Changes to a nanobody against a Lysobacter DUF2845 protein

A tyrosine stands out among the charged and small nonpolar side chains on the strands of the target, a DUF2845 domain-containing protein from Lysobacter. Its ring offers the binder, a nanobody, a flat surface in largely polar surroundings. All structures and binding outcomes here are computed, and none comes from an experiment.

Target sequence: MFAFTLLAASSAQAAESYAFGNRVLTVGDTAGKLVELAGSPVHKEPVENKFGAHEAERWEFRRDDKTLLVTIRDGKVYQIDEVY

Starting nanobody: EVQLLESGGGEVQPGGSLRLSCAASGFTFSNYPMSWYRQAPGKQREWVSTILSSGITNYAESVKGRFTISRDNAKNTLYLQMSSLRAEDTAVYYCATKVRRFDGDRLEAEDYWGQGTLVTVKP

The predicted pose of the binder on its target:
Amino acid sequence: MFAFTLLAASSAQAAESYAFGNRVLTVGDTAGKLVELAGSPVHKEPVENKFGAHEAERWEFRRDDKTLLVTIRDGKVYQIDEVY
Amino acid sequence: EVQLLESGGGEVQPGGSLRLSCAASGFTFSNYPMSWYRQAPGKQREWVSTILSSGITNYAESVKGRFTISRDNAKNTLYLQMSSLRAEDTAVYYCATKVRRFDGDRLEAEDYWGQGTLVTVKP
Repeated sequence: MFAFTLLAASSAQAAESYAFGNRVLTVGDTAGKLVELAGSPVHKEPVENKFGAHEAERWEFRRDDKTLLVTIRDGKVYQIDEVY
Repeated sequence: EVQLLESGGGEVQPGGSLRLSCAASGFTFSNYPMSWYRQAPGKQREWVSTILSSGITNYAESVKGRFTISRDNAKNTLYLQMSSLRAEDTAVYYCATKVRRFDGDRLEAEDYWGQGTLVTVKP
């Protein structure tokens, strides 16, 4: 049961890694490894800096009963979030 | 500045329906998940529903099958269609978002809330 979603009052803790079977995606891995493990994202949206410039992208991946949100900055995994 | 403004609240009979709207400005609406929360008198604010930028939706168990969240990115507007309303749905309803922006190497998050719109389901 998801009592706390993306907008909970406490900040969500970023996951350091995510398992794809016996393989693991880790913060710092390349976007290429993410695509190898998860396939193409179903959606991408920009992530801006405080001045409004494009800084990174947030890639969405549909998994069985959840959505995996991966922030890609400079071609590498910066942050991993799960939304159920 | 980010602004969220709810509307559409009112008084209804049990079993009735209402549609809430939330007008958003001051951020790129289409890039962010949007949520509805509610707060009944004397209770803690509780999550109702979220819609992602992709259109994927999630609902609290207490409202599944009765409420439908949607968004119109061209109008920067979030909606909540409420049906089969019950006395326990009486609450102030808030739209909310978490805006994430980089400040240097830090990914900062800021929560924004509307002022709320009151829904009253008569006993």

Numbering is sequential along each chain, not by an antibody scheme. Every change is in the binder, and each mutant is made from and compared with the reference, the best design so far.

Mutant 1. P33A changes a CDR1 proline that grazes target Arg58, and R101N changes a CDR3 arginine lying against target Lys50. Predicted binding is greatly reduced. The binder cannot be placed reliably, and the two effects cannot be separated.

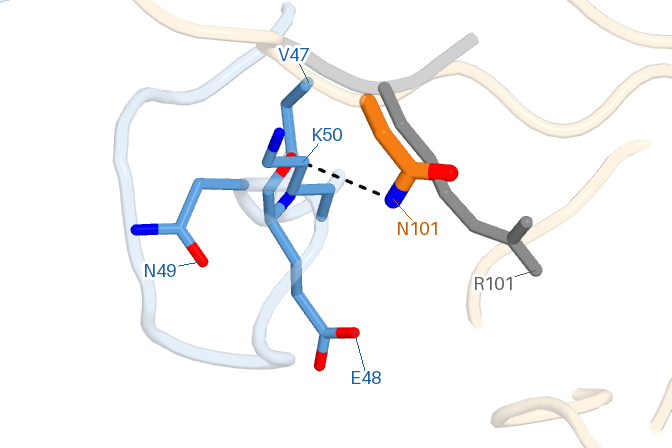
R101N beside target Val47, Glu48, Asn49 and Lys50, with the old side chain gray, the new one orange and target residues blue. These views use one predicted model apiece and draw its polar contacts as dashes; the text follows the consensus of the predictions, so the two can differ.

Mutant 2. G104A and D105L alter neighbors in CDR3. The Gly104 backbone hydrogen-bonds to target Arg73, while Asp105 forms a salt bridge with that arginine and a backbone hydrogen bond to target Tyr78. The pair is computed to be very unfavorable, and no dependable complex emerges. Leucine cannot form the salt bridge, and alanine may restrict a turn that glycine allows.

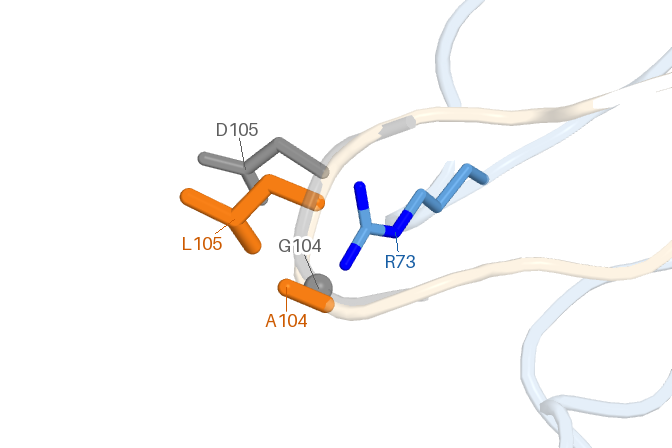
G104A and D105L with target Arg73.

Mutant 3. N31V replaces a CDR1 asparagine that rests on target Pro46 and hydrogen-bonds through its backbone to target Arg58. Predicted affinity decreases. Valine keeps both contacts, but hydrogen bonds disappear between binder Ser53 and target Glu60 and between binder Asn58 and target Tyr84. The branched side chain may nudge neighboring CDR2 out of alignment.

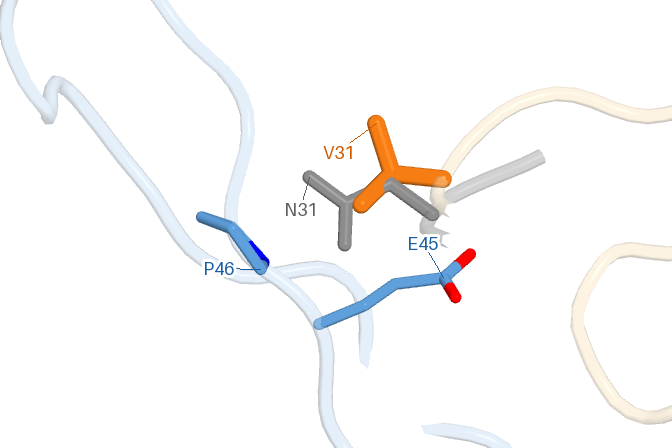
N31V beside target Glu45 and Pro46.

Mutant 4. N31D puts an acid of similar size at the same contact with target Pro46 and Arg58. This is expected to reduce affinity sharply. The binder's placement becomes uncertain, plausibly because nearby target Glu45 and Glu48 repel the new charge.

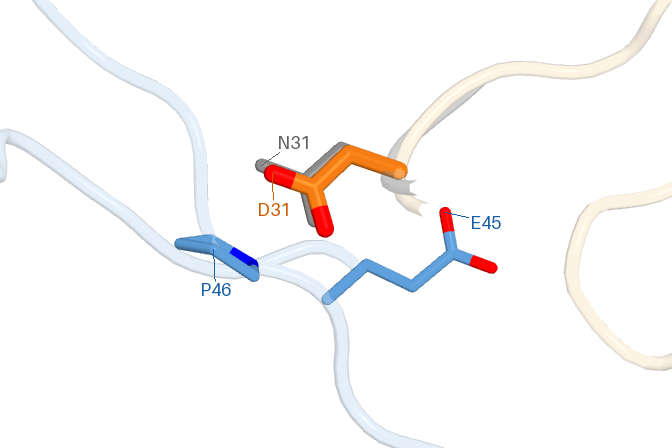
N31D beside target Glu45 and Pro46.

Mutant 5. N58I removes a CDR2 amide bonded to the backbone of target Tyr84, and R101N shortens the side chain against target Lys50. Predicted affinity decreases steeply, with no reliable binding geometry. Isoleucine cannot supply that hydrogen bond, though R101N, shared with mutant 1, could also be responsible.

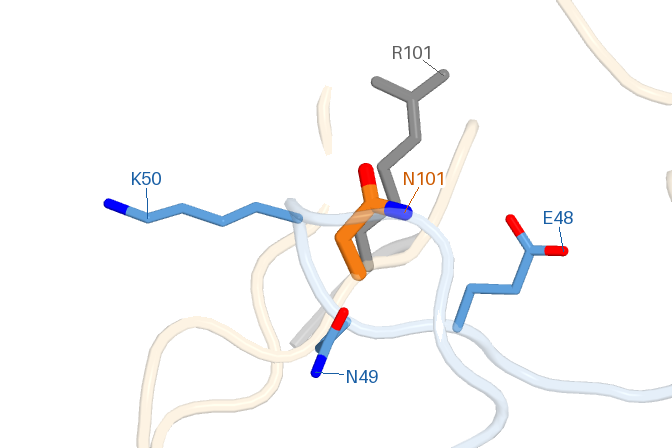
R101N near target Glu48, Asn49 and Lys50.

Mutant 6. S54T adds a methyl group to a CDR2 serine that touches target His43 and hydrogen-bonds to target Glu60. R100S trims a CDR3 arginine that skims target Val47, Glu48 and Gln79. Together they are predicted to impair binding. The modelled complex is too uncertain to show why, although threonine might crowd the serine's site.

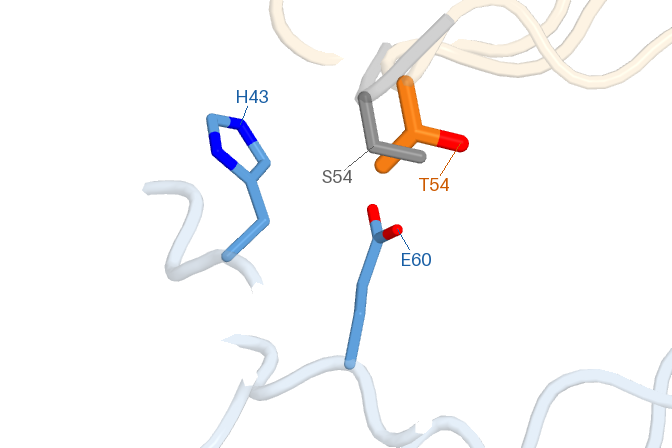
S54T with target His43 and Glu60.

Mutant 7. S54V alone changes the serine that meets target His43 and Glu60. Predicted binding is much reduced, and no trustworthy arrangement results. Valine is branched like threonine but lacks the hydroxyl, suggesting that this position suits a small hydrogen-bond donor.

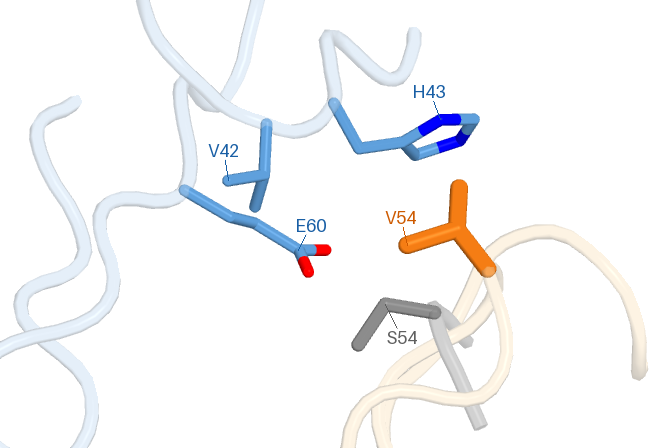
S54V with target Val42, His43 and Glu60.

Mutant 8. N31Y enlarges the residue at target Pro46 and Arg58, while D103E lengthens a CDR3 acid that lies against target Lys50 and pairs with its charge. Predicted affinity increases, and this becomes the reference. Tyr31 keeps the earlier contacts and reaches target Glu48, while Glu103 retains the salt bridge. The binder shifts, bringing its Ser53 against target Glu45, its Asn58 against target Tyr84 and its Arg100 into a salt bridge with target Asp81. Binder Ser53 loses its hydrogen bonds, and binder Lys98 leaves target Leu7. The ring's broader surface may help, but neither change is tested alone.

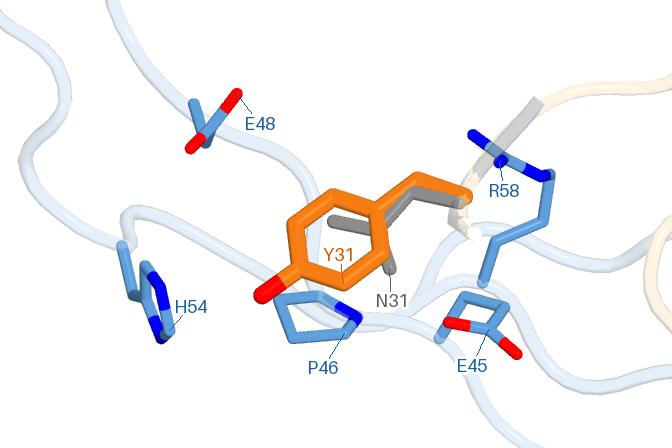
N31Y among target Glu45, Pro46, Glu48, His54 and Arg58.

Mutant 9. Y31D replaces the ring on target Pro46 and Glu48, and E103S removes the acid paired with target Lys50. The combination is computed to be strongly unfavorable. No complex is placed with confidence. As in mutant 4, Asp31 probably meets repulsion, perhaps compounded by the missing salt bridge.

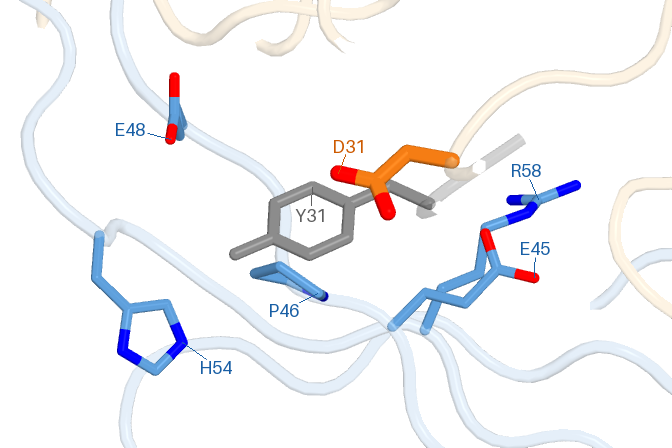
Y31D among target Glu45, Pro46, Glu48, His54 and Arg58.

Mutant 10. R100Q exchanges the arginine now bridging to target Asp81 for a neutral amide. The change is expected to enhance affinity and is carried forward. Gln100 hydrogen-bonds to target Arg58. Removing a positive charge near that arginine, and offering it an acceptor instead, seems to outweigh the lost salt bridge.

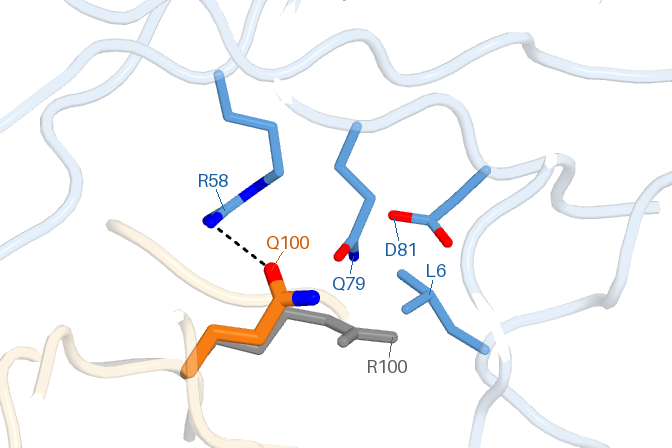
R100Q with target Leu6, Arg58, Gln79 and Asp81.

Mutant 11. Y32P removes a CDR1 ring resting on target Arg58. L107P changes a CDR3 leucine that meets target Tyr78 through both packing and a backbone hydrogen bond. Predicted binding is severely reduced, leaving the binder's position unresolved. Proline lacks a backbone NH and constrains the chain, so either loop may be distorted.

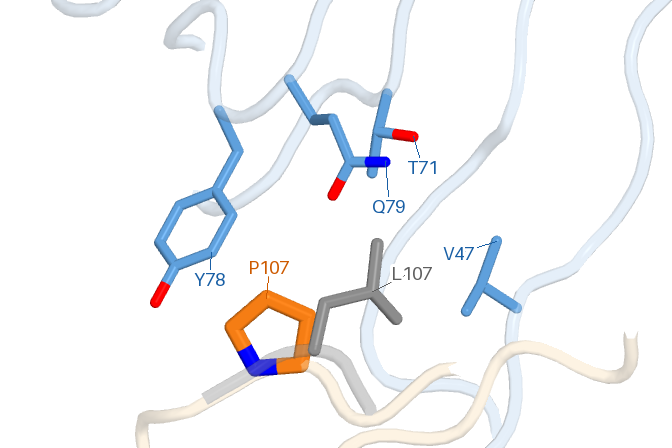
L107P near target Val47, Thr71, Tyr78 and Gln79.

Mutant 12. Q100F replaces the amide bonded to target Arg58, and D105E extends the acid that engages target Arg73 and Tyr78. These are predicted to impair binding greatly. Glu105 preserves the old interactions and adds a backbone bond to target Arg73, whereas Phe100 only brushes target Val47, Glu48 and Arg58. Binder Tyr32 also leaves target Arg58, so poorer engagement of that arginine may outweigh contacts gained elsewhere.

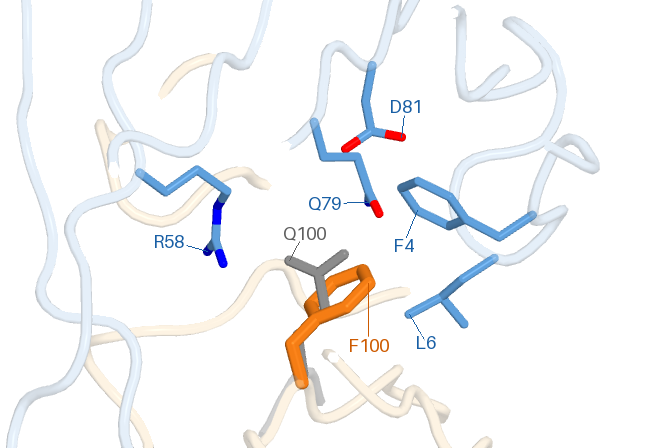
Q100F with target Phe4, Leu6, Arg58, Gln79 and Asp81.

Mutant 13. R101E reverses a charge now at the fringe of target Glu48, Asn49 and Lys50. F102Y adds a hydroxyl to the CDR3 ring nestled among target Val47, Asn49, Glu55, Ala56, Arg73 and Tyr78. Predicted affinity decreases markedly. Tyr102 keeps the same partners and Glu101 settles against target Asn49 and Lys50, so the contacts do not explain the drop. Burying a hydroxyl or placing an acid near target Glu48 could be costly.

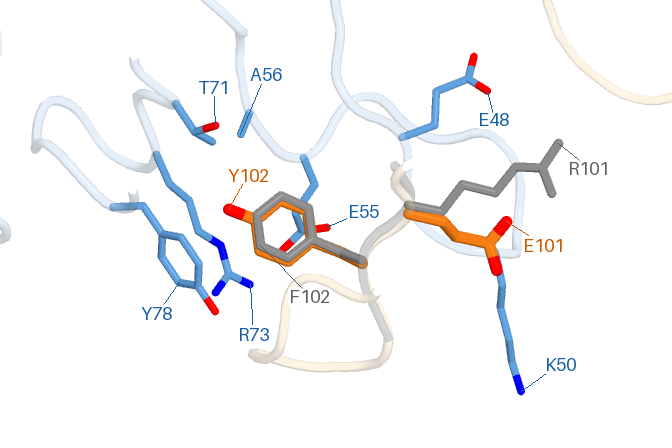
R101E and F102Y amid target Glu48, Lys50, Glu55, Ala56, Arg73 and Tyr78.

Mutant 14. K98N shortens a CDR3 lysine in light contact with target Leu6 and Ala9, and D105E again lengthens the acid at target Arg73. The result is computed to be unfavorable. Asn98 stays peripheral and Glu105 keeps the salt bridge, but binder Tyr32 and Asn58 lose contact with target Arg58 and Tyr84, respectively. Both D105E mutants lose that Tyr32 contact, hinting that the longer acid alters how the binder sits.

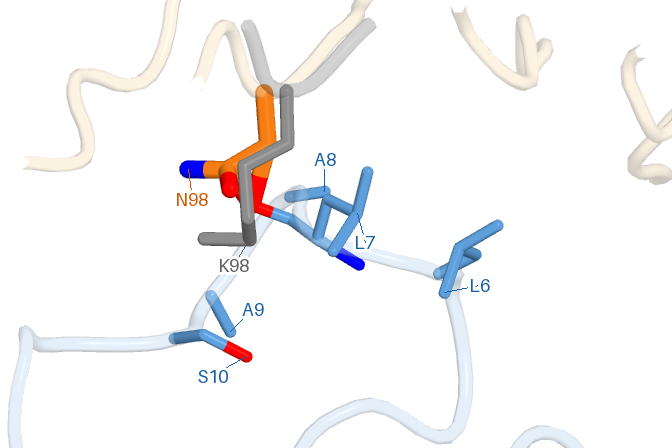
K98N beside target Leu6 through Ser10.

Mutant 15. P33L replaces a CDR1 proline that now has no consistent target contact, and I56R replaces a CDR2 isoleucine lying on target Arg62. Predicted binding is improved, and both changes enter the reference. Leu33 lightly meets target Ser10, Leu69 and Val83. Arg56 stays against target Arg62 and hydrogen-bonds to target Thr67. Binder Thr28 gains a bond to target Glu48, while binder Asn58 leaves target Tyr84. The new bonds may offset repulsion between the arginines, but either change could account for the gain.

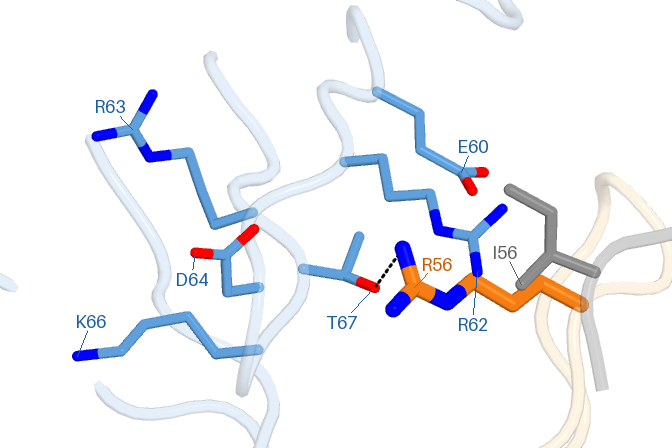
I56R near target Glu60, Arg62, Asp64 and Thr67.

Mutant 16. T97M enlarges a CDR3 residue just reaching target Ala9, and Q100R restores arginine in place of the amide bonded to target Arg58. The pair is expected to reduce affinity substantially. No reliable structure emerges. The direction agrees with mutant 10, though methionine's bulk may contribute.

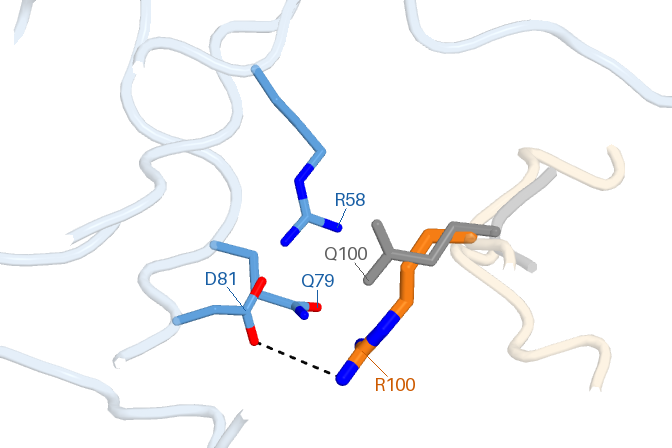
Q100R with target Arg58, Gln79 and Asp81.

Mutant 17. L33V shortens the leucine near target Ser10, Leu69 and Val83. F102D substitutes an acid for the ring in the pocket lined by target Val47, Ala56 and Tyr78. Predicted affinity decreases drastically, and the binder has no well-defined placement. Aspartate probably leaves the pocket underfilled while bringing negative charge toward target Glu55.

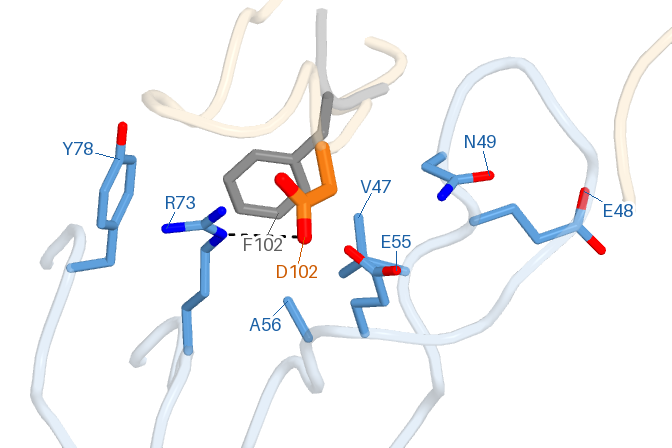
F102D among target Val47, Asn49, Glu55, Ala56, Arg73 and Tyr78.

Mutant 18. R101G deletes a side chain that only skims target Glu48, Asn49 and Lys50. It is predicted to impair binding. Gly101 grazes target Glu48, and the reference's hydrogen bonds from binder Thr28 and Ser53 to target Glu48 and Glu45 are lost. Arginine may help hold the loop's shape, which would also fit the paired mutants carrying Asn101 or Glu101.

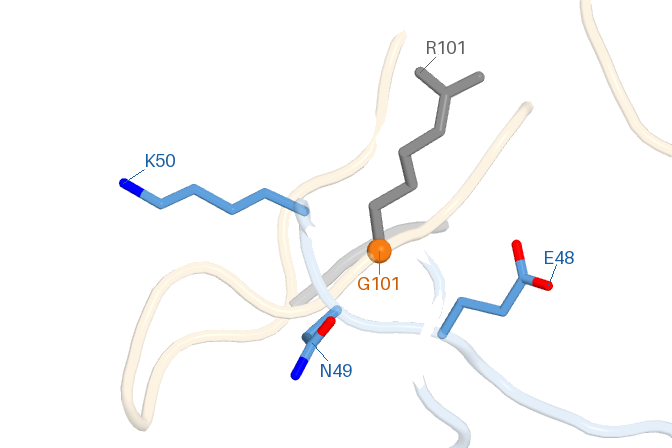
R101G beside target Glu48, Asn49 and Lys50.

Mutant 19. S35M enlarges a CDR1 serine at the edge of target Ala9 and Ser10. F102L replaces the pocket phenylalanine, whose backbone pairs with that of target Glu48 and Lys50. This is computed to be highly unfavorable. Met35 reaches target Leu6, but Leu102 loses target Ala56 and the backbone bond to target Lys50. Binder Asp105 also loses its salt bridge. Leucine may anchor CDR3 less well than a flat ring, although its effect is not isolated.

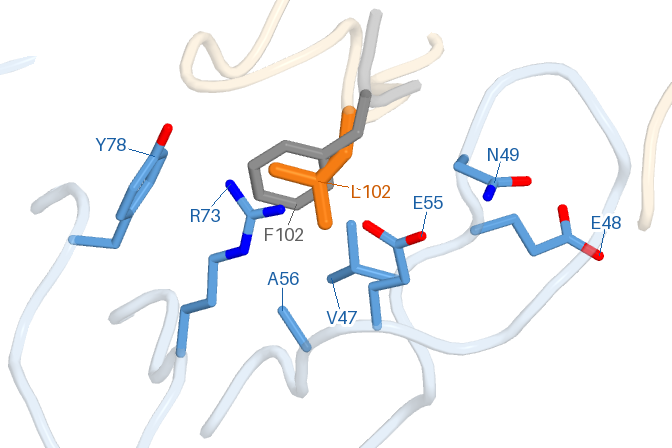
F102L among target Val47, Asn49, Glu55, Ala56, Arg73 and Tyr78.

The best design overall is mutant 15, carrying N31Y, P33L, I56R, R100Q and D103E. Its predicted binding is greatly improved over the start.

Final nanobody: EVQLLESGGGEVQPGGSLRLSCAASGFTFSYYLMSWYRQAPGKQREWVSTILSSGRTNYAESVKGRFTISRDNAKNTLYLQMSSLRAEDTAVYYCATKVQRFEGDRLEAEDYWGQGTLVTVKP

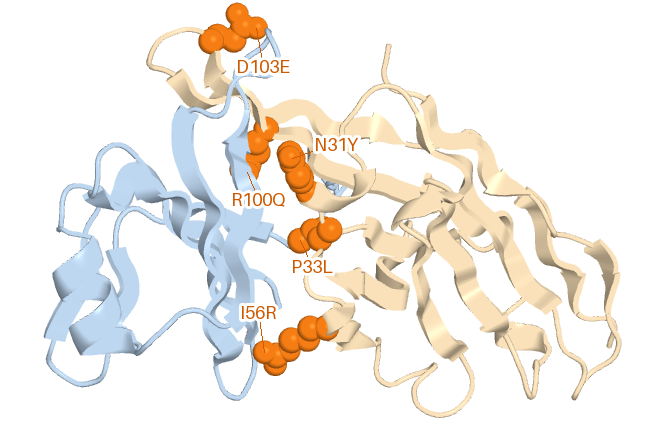
The final complex, with the target pale blue, the binder pale orange and side chains that differ from the start as orange spheres.

The predictions favor a CDR3 that seats Phe102 in the pocket around target Val47, Ala56 and Tyr78 and pairs its backbone with target Glu48 and Lys50. Beside it, binder Glu103 and Asp105 complement target Lys50 and Arg73, binder Gly104 bonds to that arginine, and binder Leu107 covers the target tyrosine. Support for these positions comes from modelled contacts and paired changes. Single changes more directly favor neutral Gln100 facing target Arg58, Arg101 over glycine, and a small hydroxyl-bearing Ser54 at target Glu60. The best combination also lays binder Tyr31 over target Pro46 and includes Leu33 with Arg56, while framework Tyr37, Arg45 and Trp113 meet the target's Leu7 to Ala9 loop.

The predictions argue against aspartate or valine at binder position 31 and valine at 54. With less certainty about individual causes, they also disfavor replacing binder Phe102 or Asp105, even conservatively, and introducing proline at binder positions 32 and 107.